Substitutions in a minibinder against MraZ

The target is the transcriptional regulator MraZ from Berkelbacteria bacterium.

Target sequence: MFVGEYTHTIDPKGRLAVPYRMRAELADGAIVTRGMDGCLALYTKTEWAALASRVANLPLSDAKARRFARFFLAGAAEVEFDKQGRILIPAPLRSYAELGATIIVAGVYNRIELWSAARWAASTKDVKPEEDLEGLAI

Starting binder sequence: GLLSELERLARRAQRMLEEAEEEDEEEEDEDGEDGRMRRFIRRLERQLRRALRRAMELMEDGGEASRQIAMIMLEMILLQLAFLRRLRRQQ

Folding the sequences together gives this model.
């Protein structure tokens, strides 16, 4: 399980040093994909397989299910640690989350979330219900 | 059926968030590591409250796909709420 909030840097090529305490559970590789609120989500392979299976079994005759499955599955990328304990975040995902050089790494039990500092600050403020609905583009 | 199960899970998540809010009102902000962890927990609780609202809106959409997506979301919300409760007890 993953716990805590860390401020880290991502280099110009998109490499992120994963917090040392989180590396053991990701040693066999990890999957990074889009998160619901404009962040990225990083999963162990085991957690990814379970969640991806559920998403893939949605009733794909329904357009909403197809959009959700594309959002979640099609953008996913397998990443592995390099010799320096870094993973490469693909450019399309970095663009989706608007990741700058400084990012927030948040362990939220079954996954790691990667946030721009600006989006992290905004995501934790009290917001009006209308603003809460804008992120739900299914 | 699926809708009544979704409603039960949503009510459970609502109750857990209400209990967490009452506990947060009784706690004072502190400096240092303990205060940082409590602020992290409160941030996650606010995100989960927003996620719960989204899941409930999907439940009311009425379509089978929307309800199955809401089930996935509610299960993740409940897992994280249980995790946050455990973290709070360790404080």
């Amino acid at each position: 399980m993953f716990v805590g909030e860390y401020t880290h840097t991502i280099d110009p090529k998109g490499r992120l040093a994963v917090p040392y305490r989180m590396r053991a559970e990701l040693a066999d590789g990890a999957i990074v994909t889009r998160g619901m609120d404009g962040c990225l989500a990083l999963y162990t392979k085991t957690e990814w397989a379970a969640l991806a299976s559920r998403v893939a079994n949605l009733p794909l005759s329904d357009a909403k299910a197809r959009r959700f499955a594309r959002f979640f599955l099609a953008g996913a990328a397998e990443v592995e640690f390099d010799k320096q304990g870094r993973i490469l975040i693909p450019a399309p995902l970095r663009s989706y989350a608007e990741l700058g050089a400084t990012i927030i790494v948040a362990g939220v039990y079954n996954r790691i979330e990667l946030w721009s500092a600006a989006r992290w600050a905004a995501s934790t403020k009290d917001v009006k219900p209308e603003e809460d609905l804008e992120g739900l583009a299914i | 059926g699926l809708l009544s199960e979704l409603e039960r899970l949503a009510r459970r998540a609502q109750r857990m968030l209400e209990e967490a809010e009452e506990e947060d009102e009784e706690e004072e902000d502190e400096d240092g590591e303990d205060g940082r962890m409590r602020r992290f927990i409160r941030r996650l609780e606010r995100q989960l409250r927003r996620a719960l609202r989204r899941a409930m809106e999907l439940m009311e959409d009425g379509g089978e796909a929307s309800r199955q997506i809401a089930m996935i979301m509610l299960e993740m919300i409940l897992l994280q709420l249980a995790f946050l409760r455990r973290l709070r007890r360790q404080q």

All structures and binding outcomes below come from computed models of the interface, not from measurements.

Step 1. Q80W replaces a glutamine on binder helix 3 that only grazes target V108, N110 and R111. Predicted binding versus the parent, here the starting design, is far weaker. W80 contacts V108 and R111 and hydrogen-bonds to N110, but binder Q47 loses its hydrogen bond to target S123. The bulky ring may shift the binder.

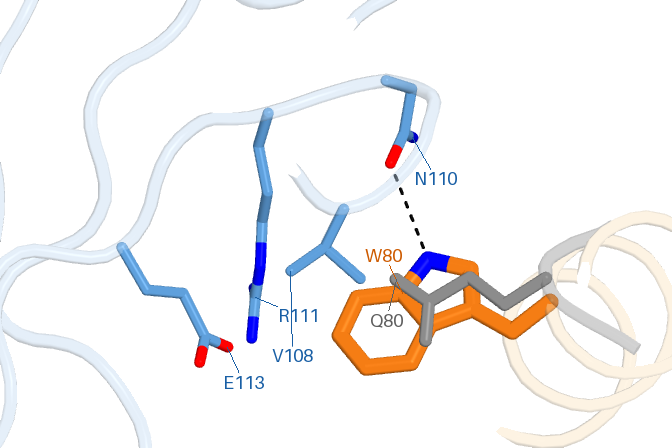
Q80W, with the old side chain gray, the new one orange, and target V108, N110, R111 and E113 blue. Throughout, dashed lines are the polar contacts of just the one model drawn; only those that persist from model to model count as bonds in the text.

Step 2. F40M and R50L on helix 2 accompany I72M on helix 3. F40 touches target G4, E5 and W120, R50 pairs with target D37 and D132, and I72 meets target R54. The set is expected to weaken binding greatly. No reliable complex emerges, so contacts cannot identify the cause.

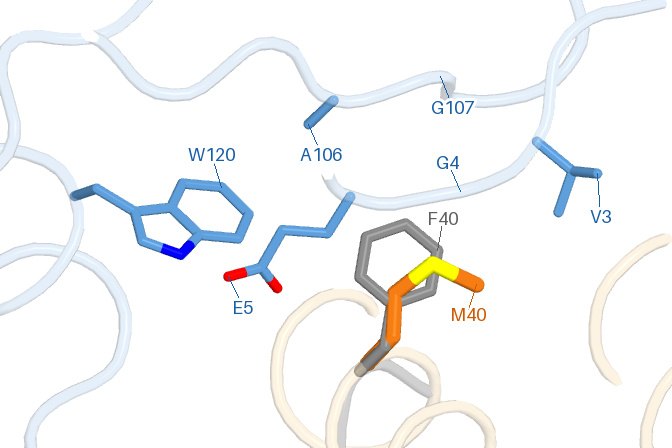
F40M, shown with target G4, E5 and W120.

Step 3. M71N and Q80V alter helix 3 residues that brush target R54 and the target V108 patch, respectively. The pair seems to enhance predicted affinity and is carried forward. N71 stays peripheral, V80 rests against V108, and binder M76 gains target R111. Compact valine probably suits this patch better than tryptophan, although neither substitution is tested alone.

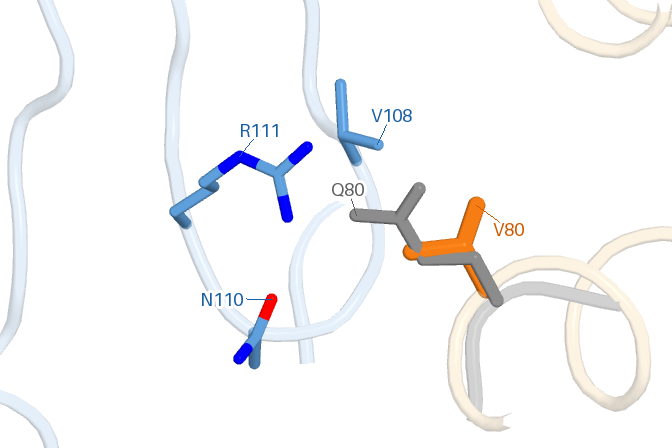
Q80V beside target V108, N110 and R111.

Step 4. R50P, I72L and M76L change residues that contact the target at D37, at R54, and at L51 and R111, respectively. With these substitutions, modelled binding gets worse. L72 adds target F68, but P50 has no stable partner and L76 only skims target N110. Proline may distort helix 2, and the lost methionine packing may also matter.

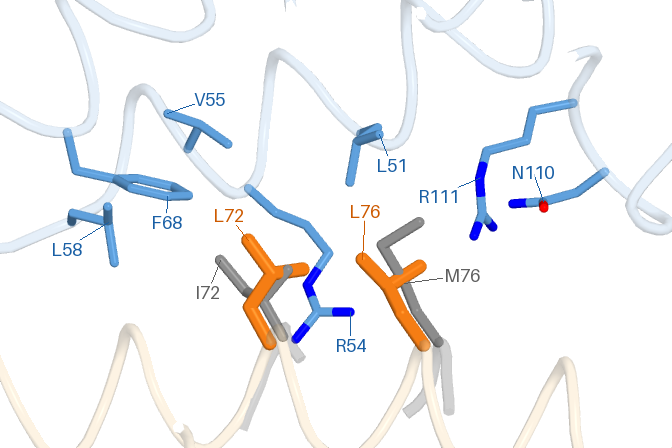
I72L and M76L near target L51, R54, F68 and R111.

Step 5. R43F and R54Y replace helix 2 arginines, the first lying against target W120 and the second forming salt bridges with target D37 and D132. Against the parent, computed binding is much weaker. F43 spreads over target W115, W120, S123 and T124, and Y54 meets target M36. Aromatic packing apparently cannot make up for the lost charge pairing.

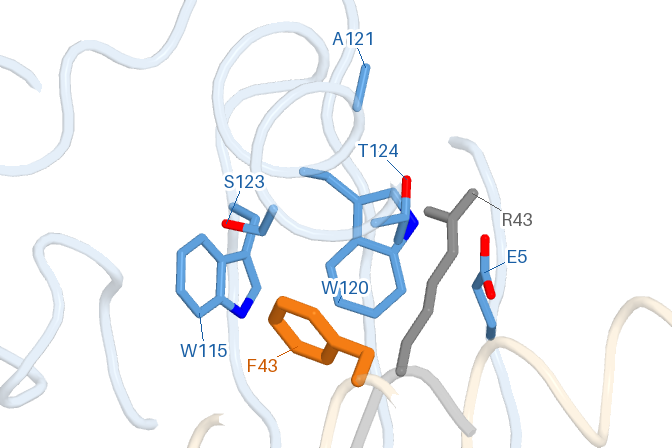
R43F among target W115, W120, S123 and T124.

Step 6. R54Q removes the binder arginine paired with target D37 and D132, while E75R reverses a helix 3 charge paired with target R54. Together they are expected to weaken binding. Q54 keeps only faint contacts and R75 has no lasting ones, suggesting that salt bridges matter at one or both sites.

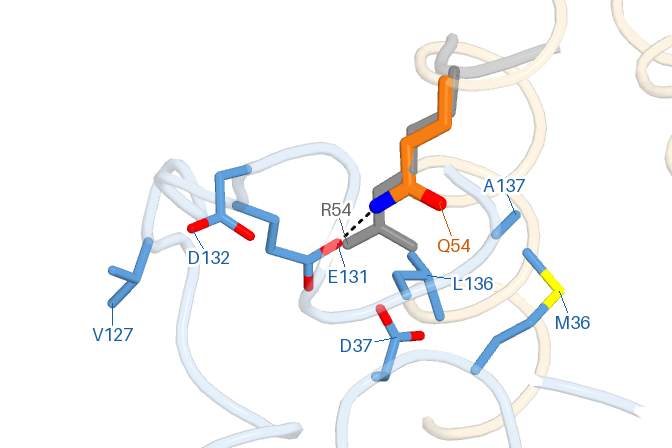
R54Q near target M36, D37 and D132.

Step 7. R50S shortens a residue that pairs with target D37 and hydrogen-bonds to the backbone of target S123 and K125. It seems to leave predicted affinity about intact, and the parent is retained. S50 makes no persistent contact, so the arginine's interactions appear dispensable, and their loss alone is unlikely to explain steps 2 and 4.

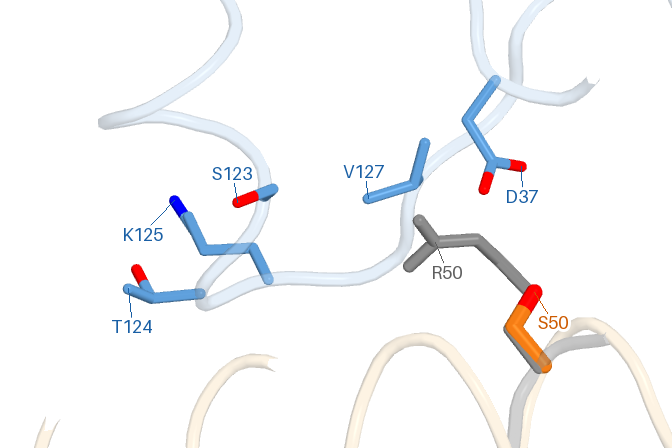
R50S with target D37, S123 and K125.

Step 8. F40L replaces the ring against target G4, E5, A106 and W120, and E75Y replaces the acidic partner of target R54. For this pair, predicted binding gets much worse. L40 keeps those contacts except A106, while Y75 touches target R54 without a salt bridge. Losing either the ring at 40 or the charge at 75 could be responsible.

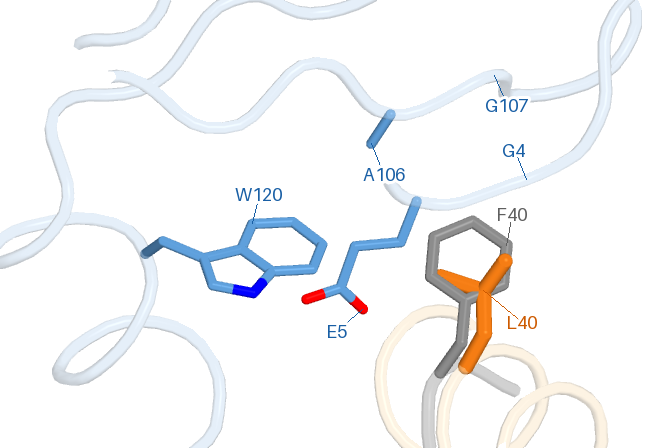
F40L beside target G4, E5, A106 and W120.

Step 9. F40I, I72Y and F83Y alter residues lying on the target around G4, at R54, and at M1, V3 and Y109, respectively. Relative to the parent, modelled binding is far weaker. The binder cannot be placed with confidence, leaving the cause unresolved.

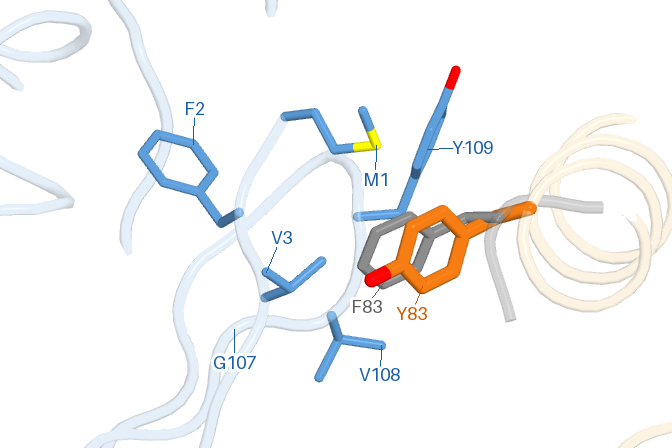
F83Y, shown with target M1, V3 and Y109.

Step 10. L44F, R54L and I69V change the binder's contacts with target V108, with target D37 and D132, and with target L58 and F68, respectively. The combination is expected to weaken binding sharply. F44 reaches more of the target and V69 keeps the same partners, but L54 trades salt bridges for target L133 and L136. That trade, or lost hydrogen bonds from binder Q47 and S66, may outweigh the added packing.

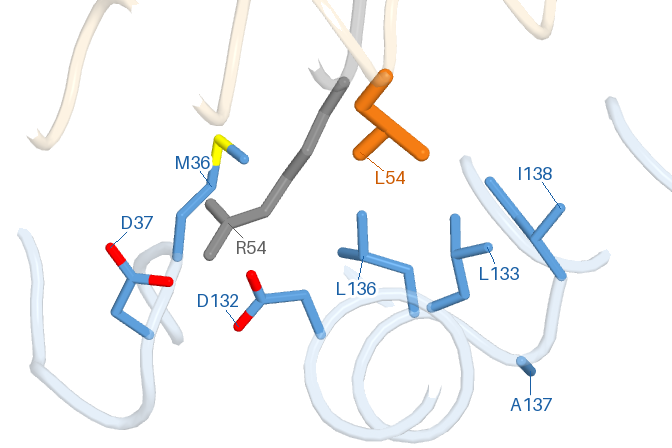
R54L near target D37, D132, L133 and L136.

Step 11. A65N enlarges a helix 3 alanine that sits against target D62. It seems to diminish predicted affinity severely. The model yields no dependable binding arrangement, so contacts offer no explanation, though a small residue may fit more easily beside this target loop.

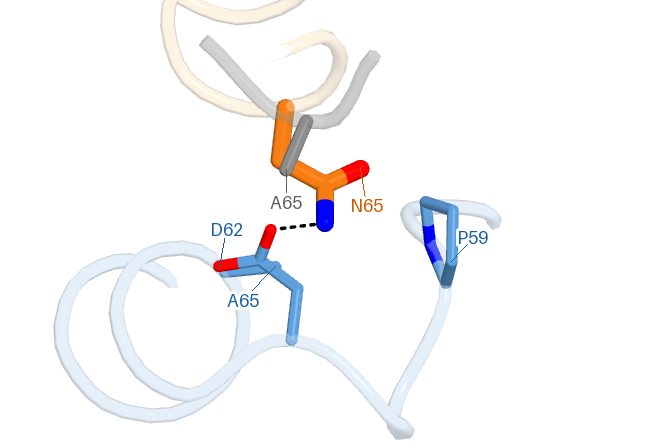
Binder substitution A65N with target P59, D62 and A65.

Step 12. L44T replaces the helix 2 leucine resting on target V108. With this substitution, computed binding gets worse. T44 hardly reaches V108, and binder F40 shifts from target W120 toward V3 and G107. The shorter, more polar side chain probably covers this hydrophobic surface less well.

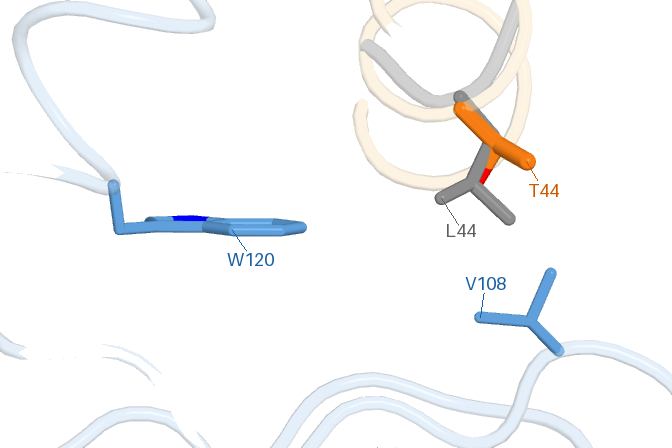
L44T beside target V108 and W120.

Step 13. I69W and F83L alter helix 3, where I69 meets target L58 and F68, and F83 meets target M1, V3 and Y109. Predicted binding versus the parent is far weaker. No trustworthy complex results, so crowding at 69 and reduced coverage at 83 remain conjectures.

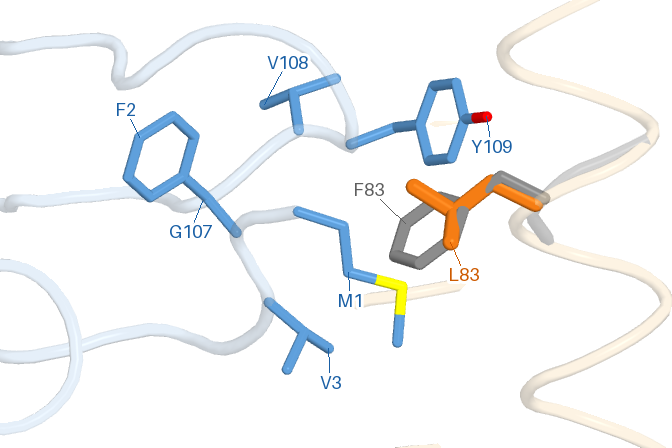
F83L laid onto the parent's pose, with target M1, V3 and Y109.

Step 14. F40Y adds a hydroxyl to the ring that touches target G4, E5, A106 and W120. It is expected to improve binding, and the variant becomes the parent. Y40 hydrogen-bonds to the backbone of target G4 and G107, while binder R43 gains a salt bridge with target E5. The hydroxyl likely anchors the ring by satisfying exposed backbone groups.

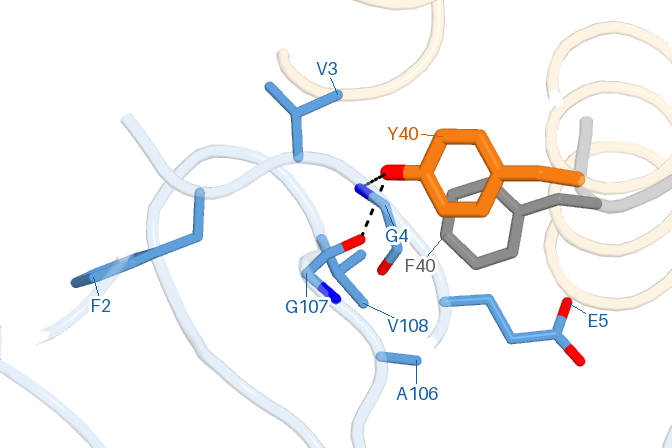
F40Y among target V3, G4, E5 and G107.

Step 15. R43N, A51R and D61E all lie on helix 2. R43 contacts target E5, W120 and T124, A51 has no regular partner, and D61 pairs with target K64. The set seems to enhance modelled affinity and is carried forward. N43 hydrogen-bonds to E5, E61 retains K64, and R51 forms salt bridges with target D37 and E113 despite the nearby positive charge of target R111. These new bridges are a plausible contributor, but no substitution is isolated.

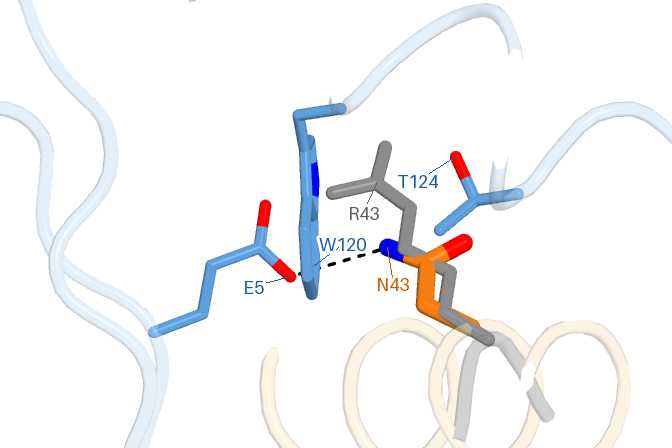
R43N beside target E5, W120 and T124.

Step 16. Y40F removes the hydroxyl from the residue bonded to the backbone of target G4 and G107. With this reversion, predicted binding gets worse. F40 still touches target G4 and E5, but the backbone bonds vanish, as does the bond from binder N43 to E5. This supports an anchoring role for the hydroxyl.

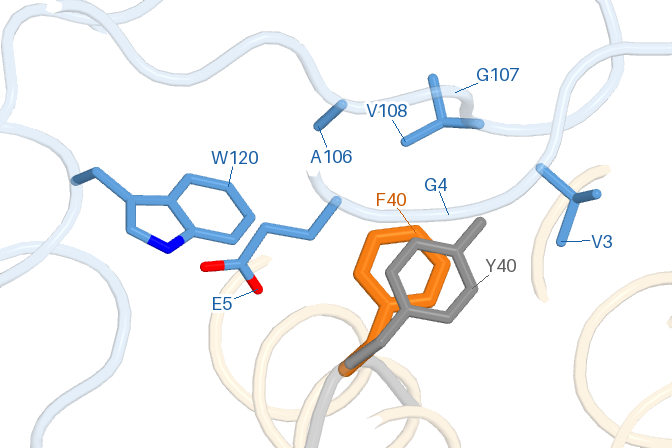
Y40F near target G4, E5 and G107.

Step 17. Q47L, R51T and A65N replace, in order, a hydrogen-bond partner of target S123, the arginine paired with target D37 and E113, and the alanine against target D62. Compared with the parent, computed binding is weaker. L47 packs without the hydrogen bond, and T51 only grazes D37. N65 is accommodated here, bonding to the backbone of target P59, though binder S66 loses its bond to target K64. The lost polar interactions probably outweigh the gains.

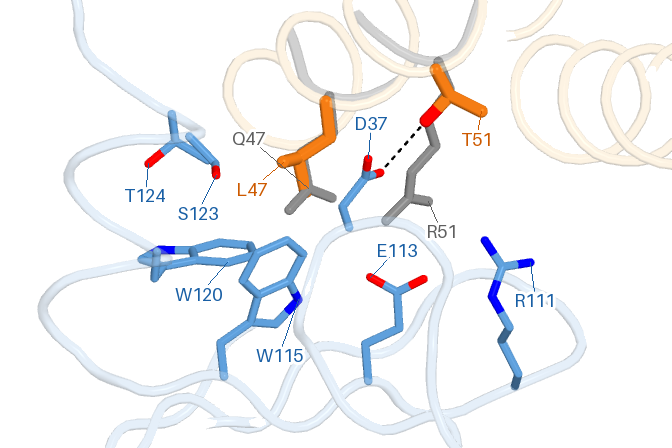
Q47L and R51T with target D37, E113, W120 and S123.

Step 18. Y40F and L44A change the tyrosine bonded to target G4 and G107 and a leucine now lightly touching target G107, V108 and W120. The pair is expected to weaken binding. F40 lacks the backbone bonds, and A44 makes no sustained contact. Given step 16, the missing hydroxyl could suffice, leaving alanine's effect uncertain.

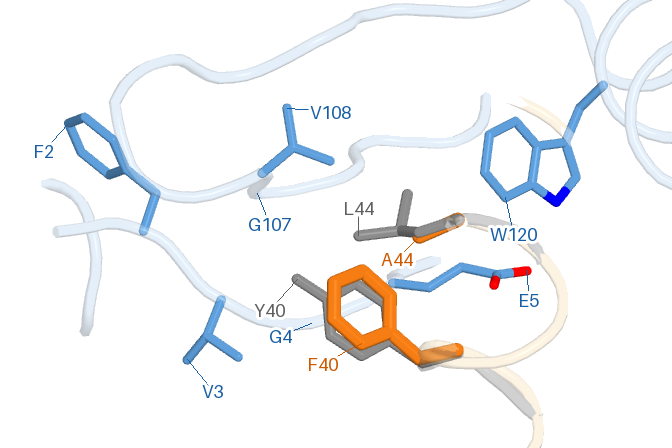
Y40F and L44A near target G4, G107, V108 and W120.

Step 19. R54D, I69V and E75D shorten binder residues that contact the target at M36 and D37, at L58 and F68, and at R54, respectively. They seem to diminish predicted affinity greatly. V69 and D75 keep their partners, whereas D54 loses M36 and D37. Placing an acid near target D37 is a likely cost, although the other substitutions may contribute.

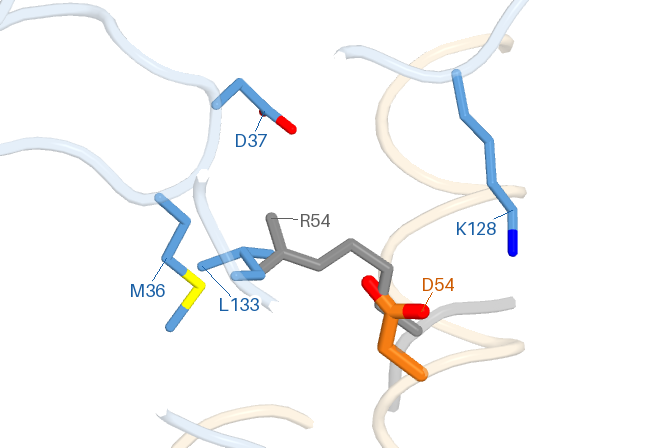
R54D with target M36, D37 and L133.

The best design comes from step 15 and carries F40Y, R43N, A51R, D61E, M71N and Q80V. Its interface is modelled with confidence, and it is predicted to bind far better than the starting design.

Final binder sequence: GLLSELERLARRAQRMLEEAEEEDEEEEDEDGEDGRMRRYIRNLERQLRRRLRRAMELMEEGGEASRQIANIMLEMILLVLAFLRRLRRQQ

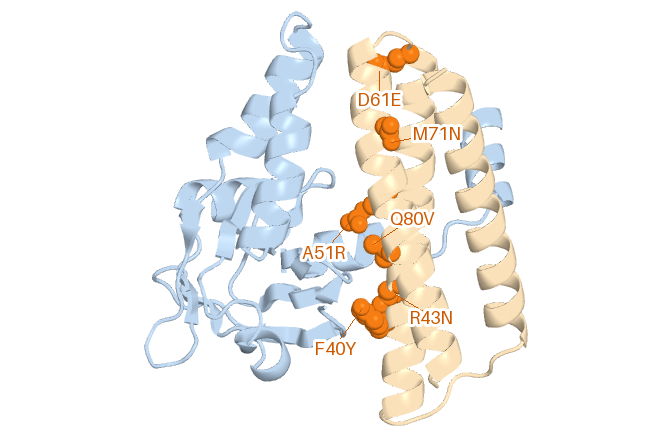
The final complex, with the target pale blue, the binder pale orange, and side chains that differ from the start as orange spheres.

On binder helix 2, the predictions favor tyrosine at 40, whose hydroxyl reaches the backbone of target G4 and G107. This is the best-supported preference, since it is tested alone in both directions. They also favor leucine over threonine at 44. Evidence from combined substitutions points to arginines at 51 and 54 facing the acidic patch around target D37, and to a hydrogen-bonding glutamine at 47. Binder R50, despite its contacts, can give way to serine.

On helix 3, the favored design keeps alanine at 65, isoleucine at 69 against target L58 and F68, glutamate at 75 opposite target R54, valine at 80 against target V108, and phenylalanine at 83 over target V3 and Y109. Most of these preferences also rest on grouped changes. The predictions argue against tryptophan at 80, asparagine at 65, and combinations that put proline in helix 2 or give up the salt bridges at binder positions 51, 54 or 75, even in exchange for more packing.